# Antibody recognition of a DUF6894 domain from Microvirga

The target was a DUF6894 domain-containing protein from the bacterium Microvirga, of which the sequence studied may represent a single domain.

Target sequence: MPKYFFNIVLDGQSTLDGLGQPFPDEITARAHARHLTLLLADRCRDPMNSFVAVSGMDGRLIFKVAFQPSETQT

The binder was an antibody Fv, with its heavy-chain and light-chain variable domains each numbered sequentially.

Starting design: VH: EVQLVQSGGDLVQPGGSLRLSCAVSGFTYNDDLRTWVRQAPGRGLEWVSLIYDTGKARYADSVKGRFTISRDNSKNTLYLQMNSLRVEDTAVYYCARYALEGIDGEFRAYWGQGTLVTVSS VL: DIQMTQSPSALSASVGDRVTITCQASQDIDDDLNWYQQKPGKAPKLLIYDASILQTGVPSRFSGGGSGTDFTFTISSLQPEDIATYYCHQLYYRPWTFGQGTKVELK

Backbone model:
């Protein structure tokens, strides 16, 4: 299975994924990145500067997944 | 296998209080997100509250100010303190846990068995 | 709050029929949509997450698709054990809202 690297950027600060994780395809890798944003959302104060950057074995960026939008105003 | 075992459901009068518990058995990895979801008789599912592993919490407007979600990580247990109960709070309450689990990191959702809360005079 | 509208609210089908349920979000929710099965007296069970990804251990007759605002859930060949109520659930904006449910009954 292809290996994907999930680099987390929170409020402009990066945490690099040195190990990576295998997924069958890009669709499942994107789902994993989205779930990371879901689980870590309480750590995000600036969604415009926060995302998960997903790259392949060659180091090229494949896609980014933004952290969730602001909480509903209720 | 991770299991969520609920307790604390009861019949209470309007204005009363009740605390629900949801004990999580089994080993848990990584950050998780725990929630309460309720289902009034004959009705659909309604999200009530969530709590992050950090202890930060969020609430539906219908319960804000009356309900408090909490977690005790040393006992691996989720709580819902319900105060100022109203007839419309009558429902089966489910706890649920969302996590990325196992060596494959797959998204998983675990649900408790549900506990009935009845608010009636 | 994001409204999730399921169609139909109920349906009857025979064993072997293809069943399709739709879910419409009032705003773009990307792919942040789950499908749950709930049998009477039981907790909901996750079948599909992120609109199209089948949970491990769920039979392959279940599938999902769509993105943005329009989503579909399909049972390719209805089995007796599939009699249940099905819910869509968005996790894009808090509060995380559910569709109203679709009751699937055997004809």
């Amino acid at each position: 299975m292809p290996k994907y690297f999930f680099n987390i950027v929170l409020d402009g600060q990066s945490t690099l994924d040195g190990l990576g994780q295998p997924f069958p395809d890009e669709i499942t890798a994107r789902a994993h990145a989205r779930h990371l944003t879901l689980l870590l959302a309480d750590r995000c104060r600036d969604p415009m500067n926060s995302f998960v950057a997903v790259s392949g074995m060659d180091g090229r960026l494949i896609f980014k997944v933004a952290f969730q939008p602001s909480e509903t105003q209720t | 296998e991770v299991q969520l075992v609920q307790s604390g459901g009861d019949l209470v009068q309007p204005g009363g209080s009740l605390r629900l518990s949801c004990a999580v058995s089994g080993f848990t990895y990584n950050d998780d997100l725990r929630t309460w979801v309720r289902q009034a008789p004959g009705r659909g599912l309604e999200w009530v509250s969530l709590i992050y592993d950090t202890g930060k919490a969020r609430y539906a407007d219908s319960v804000k100010g009356r309900f408090t979600i909490s977690r005790d990580n040393s006992k691996n247990t989720l709580y819902l303190q319900m105060n100022s109960l109203r007839v419309e709070d009558t429902a089966v309450y489910y706890c649920a846990r969302y996590a990325l689990e196992g060596i494959d990191g797959e998204f998983r959702a675990y649900w408790g068995q549900g506990t009935l809360v009845t608010v009636s005079s | 709050d994001i409204q999730m509208t399921q169609s139909p609210s109920a349906l009857s089908a025979s064993v072997g029929d293809r069943v399709t349920i739709t879910c419409q979000a009032s705003q773009d929710i990307d792919d942040d949509l789950n499908w749950y099965q709930q049998k009477p007296g039981k907790a909901p069970k996750l079948l599909i997450y992120d609109a199209s990804i089948l949970q491990t251990g769920v039979p392959s007759r279940f599938s999902g698709g769509g993105s943005g605002t329009d989503f579909t859930f399909t049972i390719s060949s209805l089995q007796p054990e599939d009699i249940a109520t099905y819910y869509c659930h968005q996790l894009y904006y808090r509060p995380w809202t559910f569709g109203q449910g679709t009751k699937v009954e055997l004809k």

The site lay mainly along a target helix spanning Ile27 to Arg43, with additions from the loop around Gln21 and the C-terminal stretch beginning at Gln68. The helix presented a nonpolar patch of Leu36, Leu38, Leu39 and Leu40, with His32, Arg34 and His35 toward one end and Asp42 and Arg43 toward the other.

All structures, and every judgment of whether binding rose, fell or held, came from computation rather than measurement. Each step was compared with the template, the best design up to that point, and its substitutions were carried forward only if they improved on it.

## The helix and its charged flanks

Step 1 introduced F107L into heavy-chain CDR-H3, where the phenylalanine rested against the target's His35. The substitution was expected to leave the complex about as strong as before. Leucine reached the same histidine, and heavy-chain Lys56 gained a hydrogen bond to the backbone of target Asp42. An aromatic ring was apparently unnecessary for maintaining the His35 contact, but the smaller side chain offered no advantage.

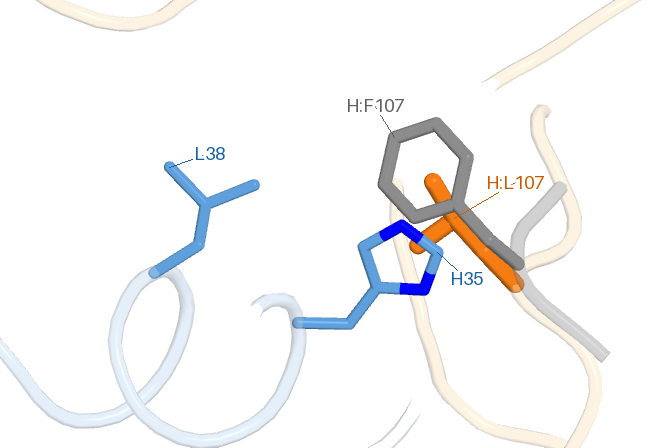
Heavy-chain F107L beside target His35 and Leu38, with the old side chain in gray, the new one in orange and the target's residues in blue. Throughout, dashed lines are the polar contacts of just the one model drawn; a bond that most other predictions lack is treated as absent in the text.

Step 2 made R58V in heavy-chain CDR-H2, at an arginine with no persistent target contact. In the prediction, the resulting interface was plausibly as stable as before. Valine also stayed clear of the target, while heavy-chain Leu33 picked up target Leu39. The loss of length and charge probably mattered little because the arginine had been contributing little in this template.

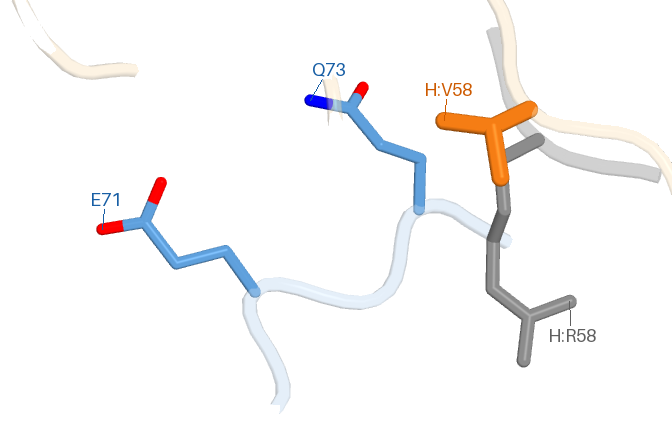
Heavy-chain R58V, shown with target Glu71 and Gln73.

Step 3 placed D31N in light-chain CDR-L1, where the aspartate formed a salt bridge with target Arg34. The computed effect was essentially neutral. Asparagine, similar in shape but uncharged, only grazed the arginine. Light-chain Asp30 and Asp50 also paired with Arg34 in the template, which may have made this particular charge dispensable.

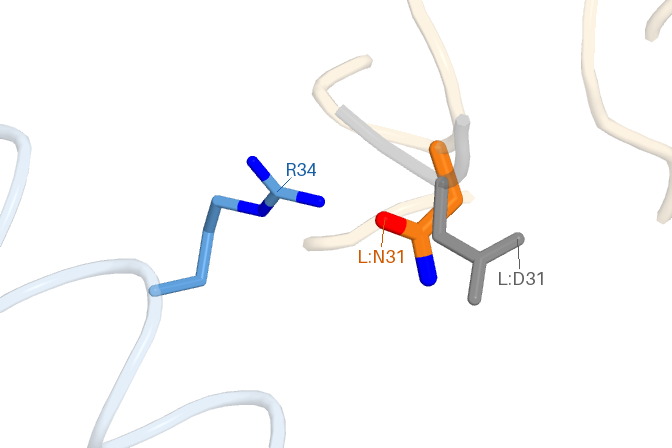
Light-chain D31N and target Arg34.

Step 4 was T54S in heavy-chain CDR-H2. The threonine both lay against target Asp42 and hydrogen-bonded to it. For predicted binding, the substitution was inconsequential. Serine preserved the hydrogen bond but gave up the packing, and neighboring heavy-chain Asp53 lost its salt bridge to target Arg43. The hydroxyl common to both residues seemed more relevant than the methyl group of threonine.

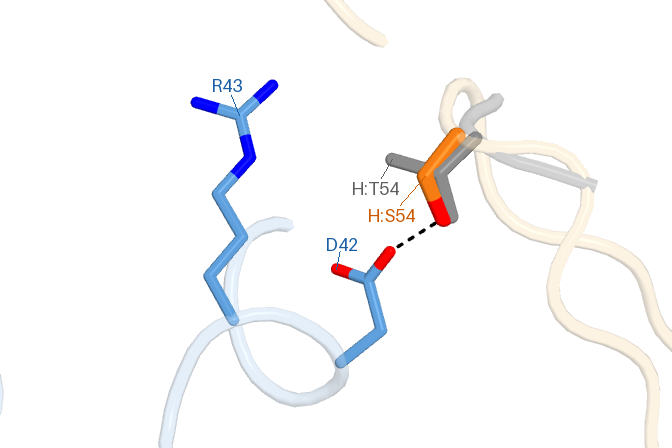
Heavy-chain T54S, shown with target Asp42 and Arg43.

## The CDR-H3 loop and the light-chain rim

Step 5 introduced L100N into heavy-chain CDR-H3, replacing a leucine nestled against target His35, Leu36 and Leu39. With this substitution, the modelled complex formed about as readily. Asparagine kept Leu39 and met His32 in place of His35 and Leu36. The position bordered both histidines and leucines, and that mixed environment may explain why a polar amide of similar size was tolerated.

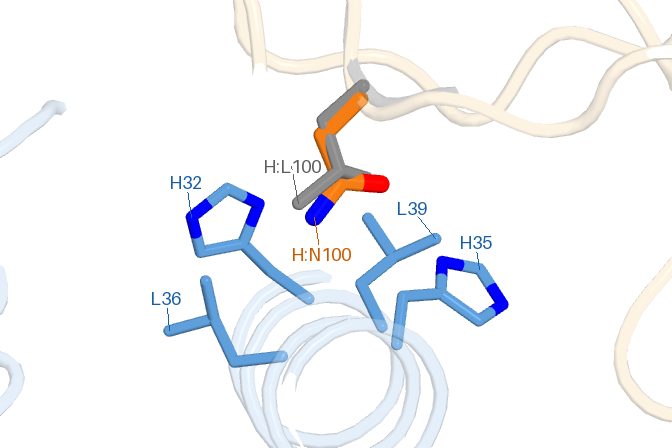
Heavy-chain L100N with target His32, His35, Leu36 and Leu39.

Step 6 made A99V at the adjacent heavy-chain position, where alanine just brushed target Leu39. The substitution was expected to weaken the complex. No reliable binding arrangement emerged, so its contacts could not be assessed. A β-branched side chain might have crowded the base of the loop, although this remained conjecture.

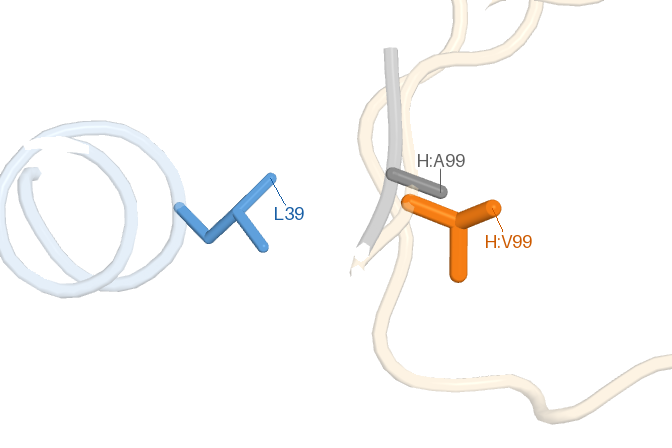
Heavy-chain A99V and target Leu39.

Step 7 was I103T, farther along heavy-chain CDR-H3, at an isoleucine in slight contact with target Gln21. The modelled interface was plausibly no more or less stable. Threonine remained just as marginal, suggesting that a side chain so little engaged could be either polar or nonpolar.

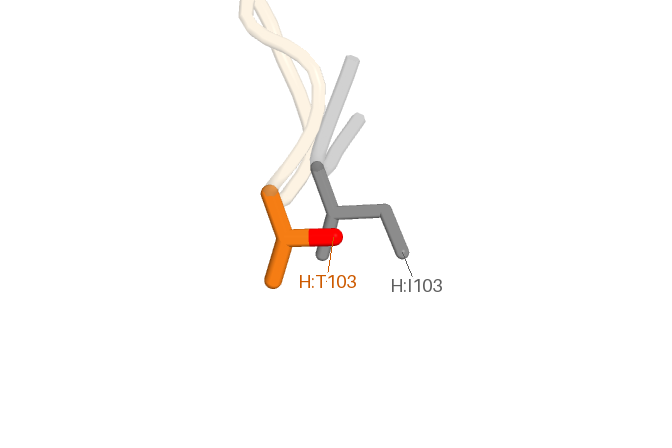
Heavy-chain I103T, with no target residue near enough to be drawn.

Step 8 placed S52D in light-chain CDR-L2, where serine made no lasting contact with the target. The prediction was unfavorable. The variant could not be positioned on the target with confidence, and the contacts supplied no explanation. One possibility was that another negative charge near light-chain Asp50 disturbed the loop.

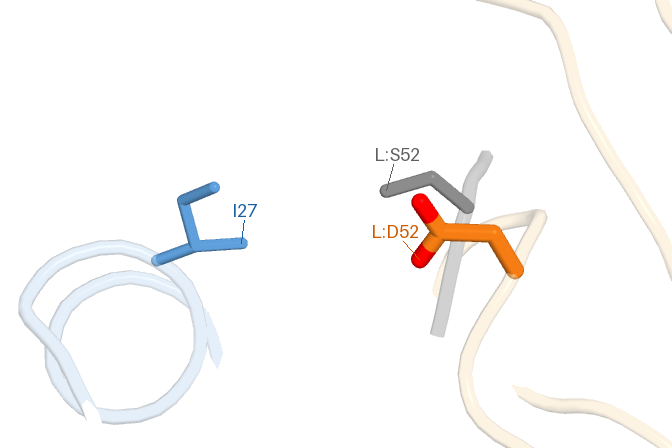
Light-chain S52D, shown with target Ile27.

Step 9 introduced Y98W into heavy-chain CDR-H3, at a tyrosine that only skimmed target Leu39. For computed binding, the change made little difference. Tryptophan came no closer to engaging the leucine. Elsewhere, light-chain Asp50 lost its packing against target His35, and light-chain Tyr93 lost target Thr72. The larger ring presumably brought no benefit because it covered little additional target surface.

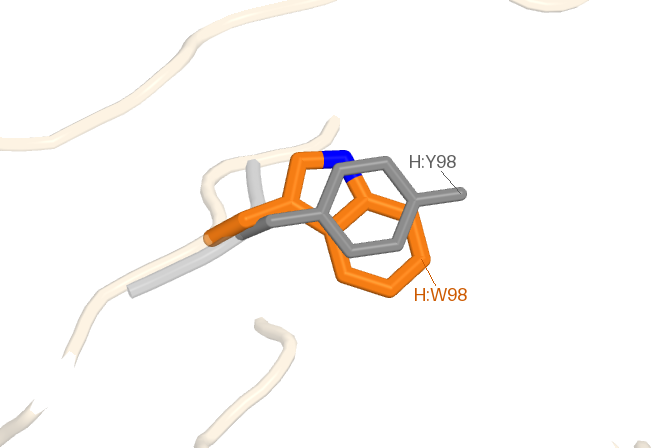
Heavy-chain Y98W, with no target residue within drawing range.

Step 10 made Y92D in light-chain CDR-L3, where the tyrosine leaned on target Pro69. Upon substitution, the complex was predicted to form about as readily as before. The new residue made a backbone hydrogen bond with target Gln68, while light-chain Tyr93 parted from target Pro69 and Thr72. Either the polar contact compensated or aromatic packing on this terminal stretch counted for little. The starting design remained the template.

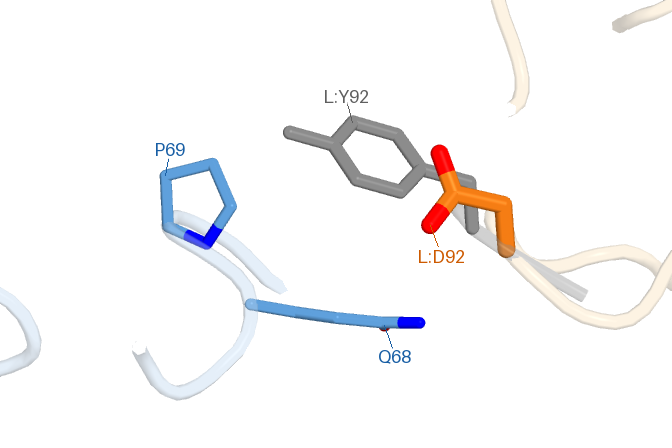
Light-chain Y92D beside target Gln68 and Pro69.

## The leucine patch, Asp42 and the Gln21 loop

Step 11 combined two heavy-chain substitutions, D31Y in CDR-H1 and D104T in CDR-H3. Asp31 had formed a salt bridge with target Arg43, and Asp104 a backbone hydrogen bond with target Gln21. Together they were expected to strengthen the complex greatly, and the variant became the template.

Heavy-chain Tyr31 gave up the salt bridge and lay across target Leu36, Leu39 and Leu40. Heavy-chain Thr104 retained the backbone bond to Gln21, and its neighbor Ile103 added another. Burying leucines beneath an aromatic ring can be worth more than an exposed ion pair, which competes with water. That offered a reasonable explanation, but neither substitution was tested alone, so the gain belonged to the pair.

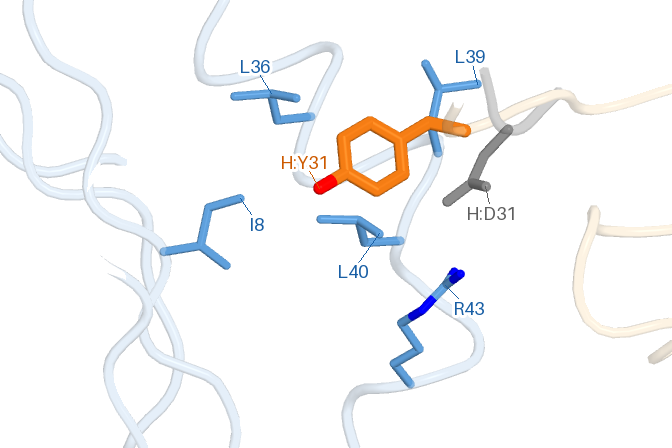
Heavy-chain D31Y with target Ile8, Leu36, Leu39, Leu40 and Arg43.

Step 12 paired heavy-chain Y52N in CDR-H2 with light-chain W96N in CDR-L3. The tyrosine had covered target Ala41 and Asp42, and the tryptophan target Leu38. The predicted interface was much less stable, and the pair was discarded.

Heavy-chain Asn52 only grazed target Asp42 and Arg43, and light-chain Asn96 had no consistent partner. Heavy-chain Thr54 lost its hold on Asp42, and heavy-chain Thr104 its bond to target Gln21. New contacts did not make up the difference: heavy-chain Arg58 packed and formed a salt bridge with Asp42, and heavy-chain Tyr31 reached target Ile8. The small amides probably left too much of the helix uncovered, though the share of each was unknown.

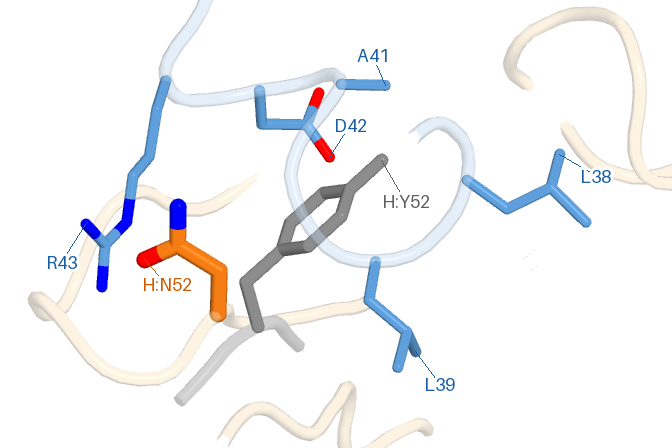
Heavy-chain Y52N with target Leu38, Leu39, Ala41, Asp42 and Arg43.

Step 13 was heavy-chain T104L, at the CDR-H3 threonine that made a backbone hydrogen bond with target Gln21. The computed effect was unfavorable, and threonine was retained. Leucine lost that bond and made only glancing contact with target Gln21, Pro22 and Phe23, although light-chain Asp32 gained a hydrogen bond to target Gln68. Both aspartate and threonine had supported the backbone interaction, so a short polar residue may have suited this part of the loop better than a larger hydrophobe with little to bury.

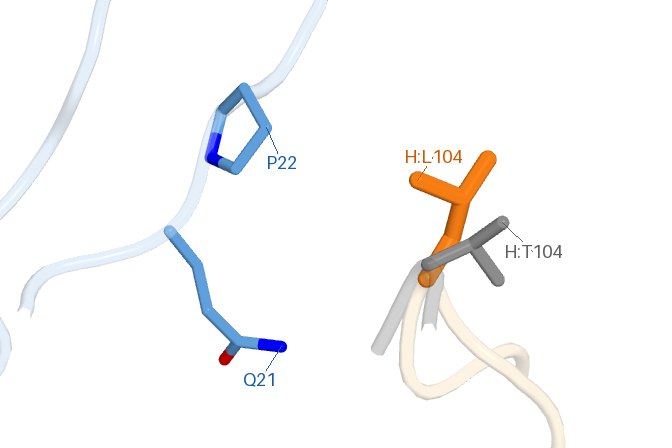
Heavy-chain T104L beside target Gln21 and Pro22.

## The middle of the helix and its surroundings

Step 14 returned to heavy-chain Phe107, still resting against target His35, with F107W. For predicted binding, the substitution was beneficial, and it entered the template. Tryptophan kept His35 and extended onto target Leu38 and Leu39. Light-chain Tyr93 gained contact with target Ser70, while light-chain Asp50 lost its salt bridge to target Arg34. Reach was the likely advantage: phenylalanine, and leucine in the earlier template, had engaged only the histidine, whereas the broad indole also covered nonpolar surface beside it.

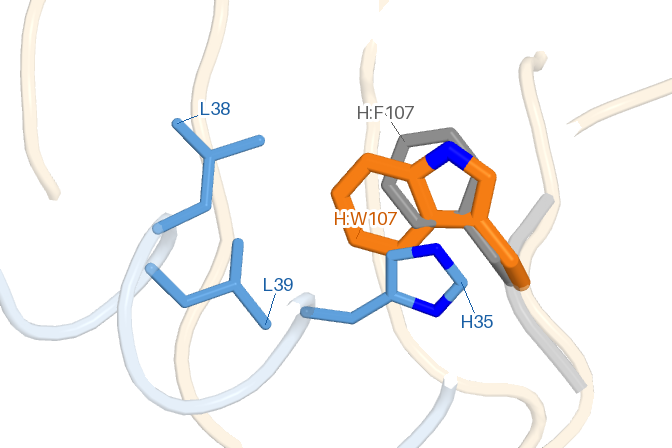
Heavy-chain F107W with target His35, Leu38 and Leu39.

Step 15 introduced L91D into light-chain CDR-L3. In the current template, this leucine made a backbone hydrogen bond with target Arg34. Upon substitution, the modelled complex formed more readily, and the change was carried forward. Aspartate formed a salt bridge with Arg34 while also lying against target Leu38, so the likely benefit was a complementary charge placed close to the arginine.

The surrounding network shifted as well. Light-chain Asp50 recovered its salt bridge to Arg34 but lost its packing against target His35, and light-chain Asp32 replaced Tyr92 as a hydrogen-bond partner of target Gln68. Heavy-chain Thr104 lost its bond to target Gln21, which suggested that this bond was not essential in itself.

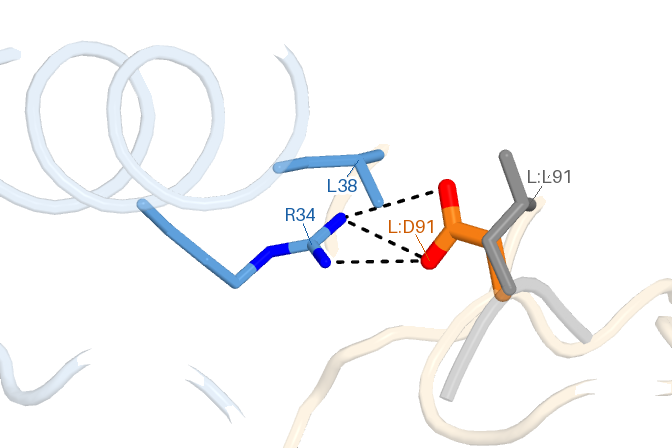
Light-chain L91D with target Arg34 and Leu38.

Step 16 made G102L in heavy-chain CDR-H3, where glycine lay at the edge of contact with target Gln21. The substitution was expected to weaken the complex severely, and it was rejected. No trustworthy bound structure was obtained, leaving the cause uncertain. Glycine permits backbone angles that are costly for other residues, so leucine may have distorted the loop or simply lacked room.

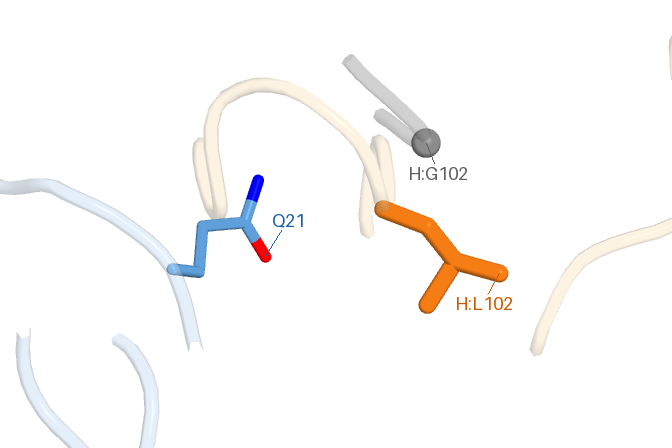
Heavy-chain G102L, laid onto the earlier design's pose, with target Gln21.

## The assembled interface

The best design was the one from step 15, carrying heavy-chain D31Y, D104T and F107W together with light-chain L91D. It was predicted to bind far better than the starting design, and its interface was modelled with confidence.

Final design: VH: EVQLVQSGGDLVQPGGSLRLSCAVSGFTYNYDLRTWVRQAPGRGLEWVSLIYDTGKARYADSVKGRFTISRDNSKNTLYLQMNSLRVEDTAVYYCARYALEGITGEWRAYWGQGTLVTVSS VL: DIQMTQSPSALSASVGDRVTITCQASQDIDDDLNWYQQKPGKAPKLLIYDASILQTGVPSRFSGGGSGTDFTFTISSLQPEDIATYYCHQDYYRPWTFGQGTKVELK

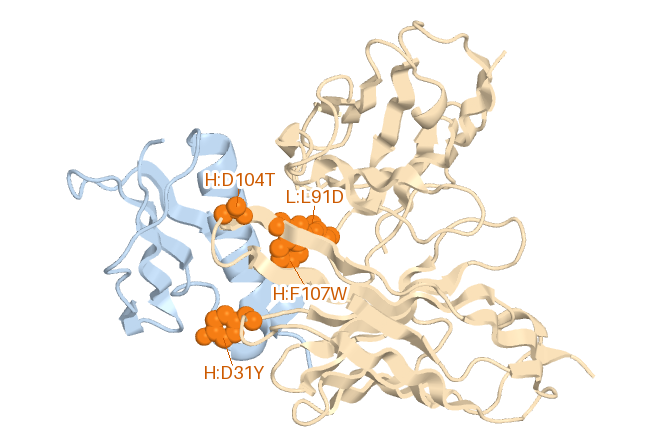
The whole final complex, with the target in pale blue, the binder in pale orange and the side chains that differ from the start as orange spheres.

## What the target asked of a binder

The predictions favored broad aromatic coverage of the target helix. Heavy-chain Trp107 spanned target His35, Leu38 and Leu39, and heavy-chain Tyr31, introduced together with Thr104, finally lay on target Leu39, Leu40 and Arg43. Heavy-chain Tyr52 and light-chain Trp96 extended this cover to target Ala41, Asp42 and Leu38, with heavy-chain Leu33 and Leu100 filling in.

Around that core, the models favored acidic side chains at target Arg34, notably light-chain Asp91, accompanied by Asp32 and Asp50. A hydroxyl at heavy-chain position 54 served target Asp42, backbone hydrogen bonds from CDR-H3 met target Gln21 and His32, and light-chain Arg94 paired with target Glu71.

The predictions argued against shrinking heavy-chain Tyr52 and light-chain Trp96 together, and against an aspartate at light-chain position 52. They also disfavored larger aliphatic residues at heavy-chain positions 99, 102 and 104, where alanine, glycine and threonine were preferred. Added bulk was favored where it could lie on the target's leucine patch, and added negative charge where it could pair closely with Arg34.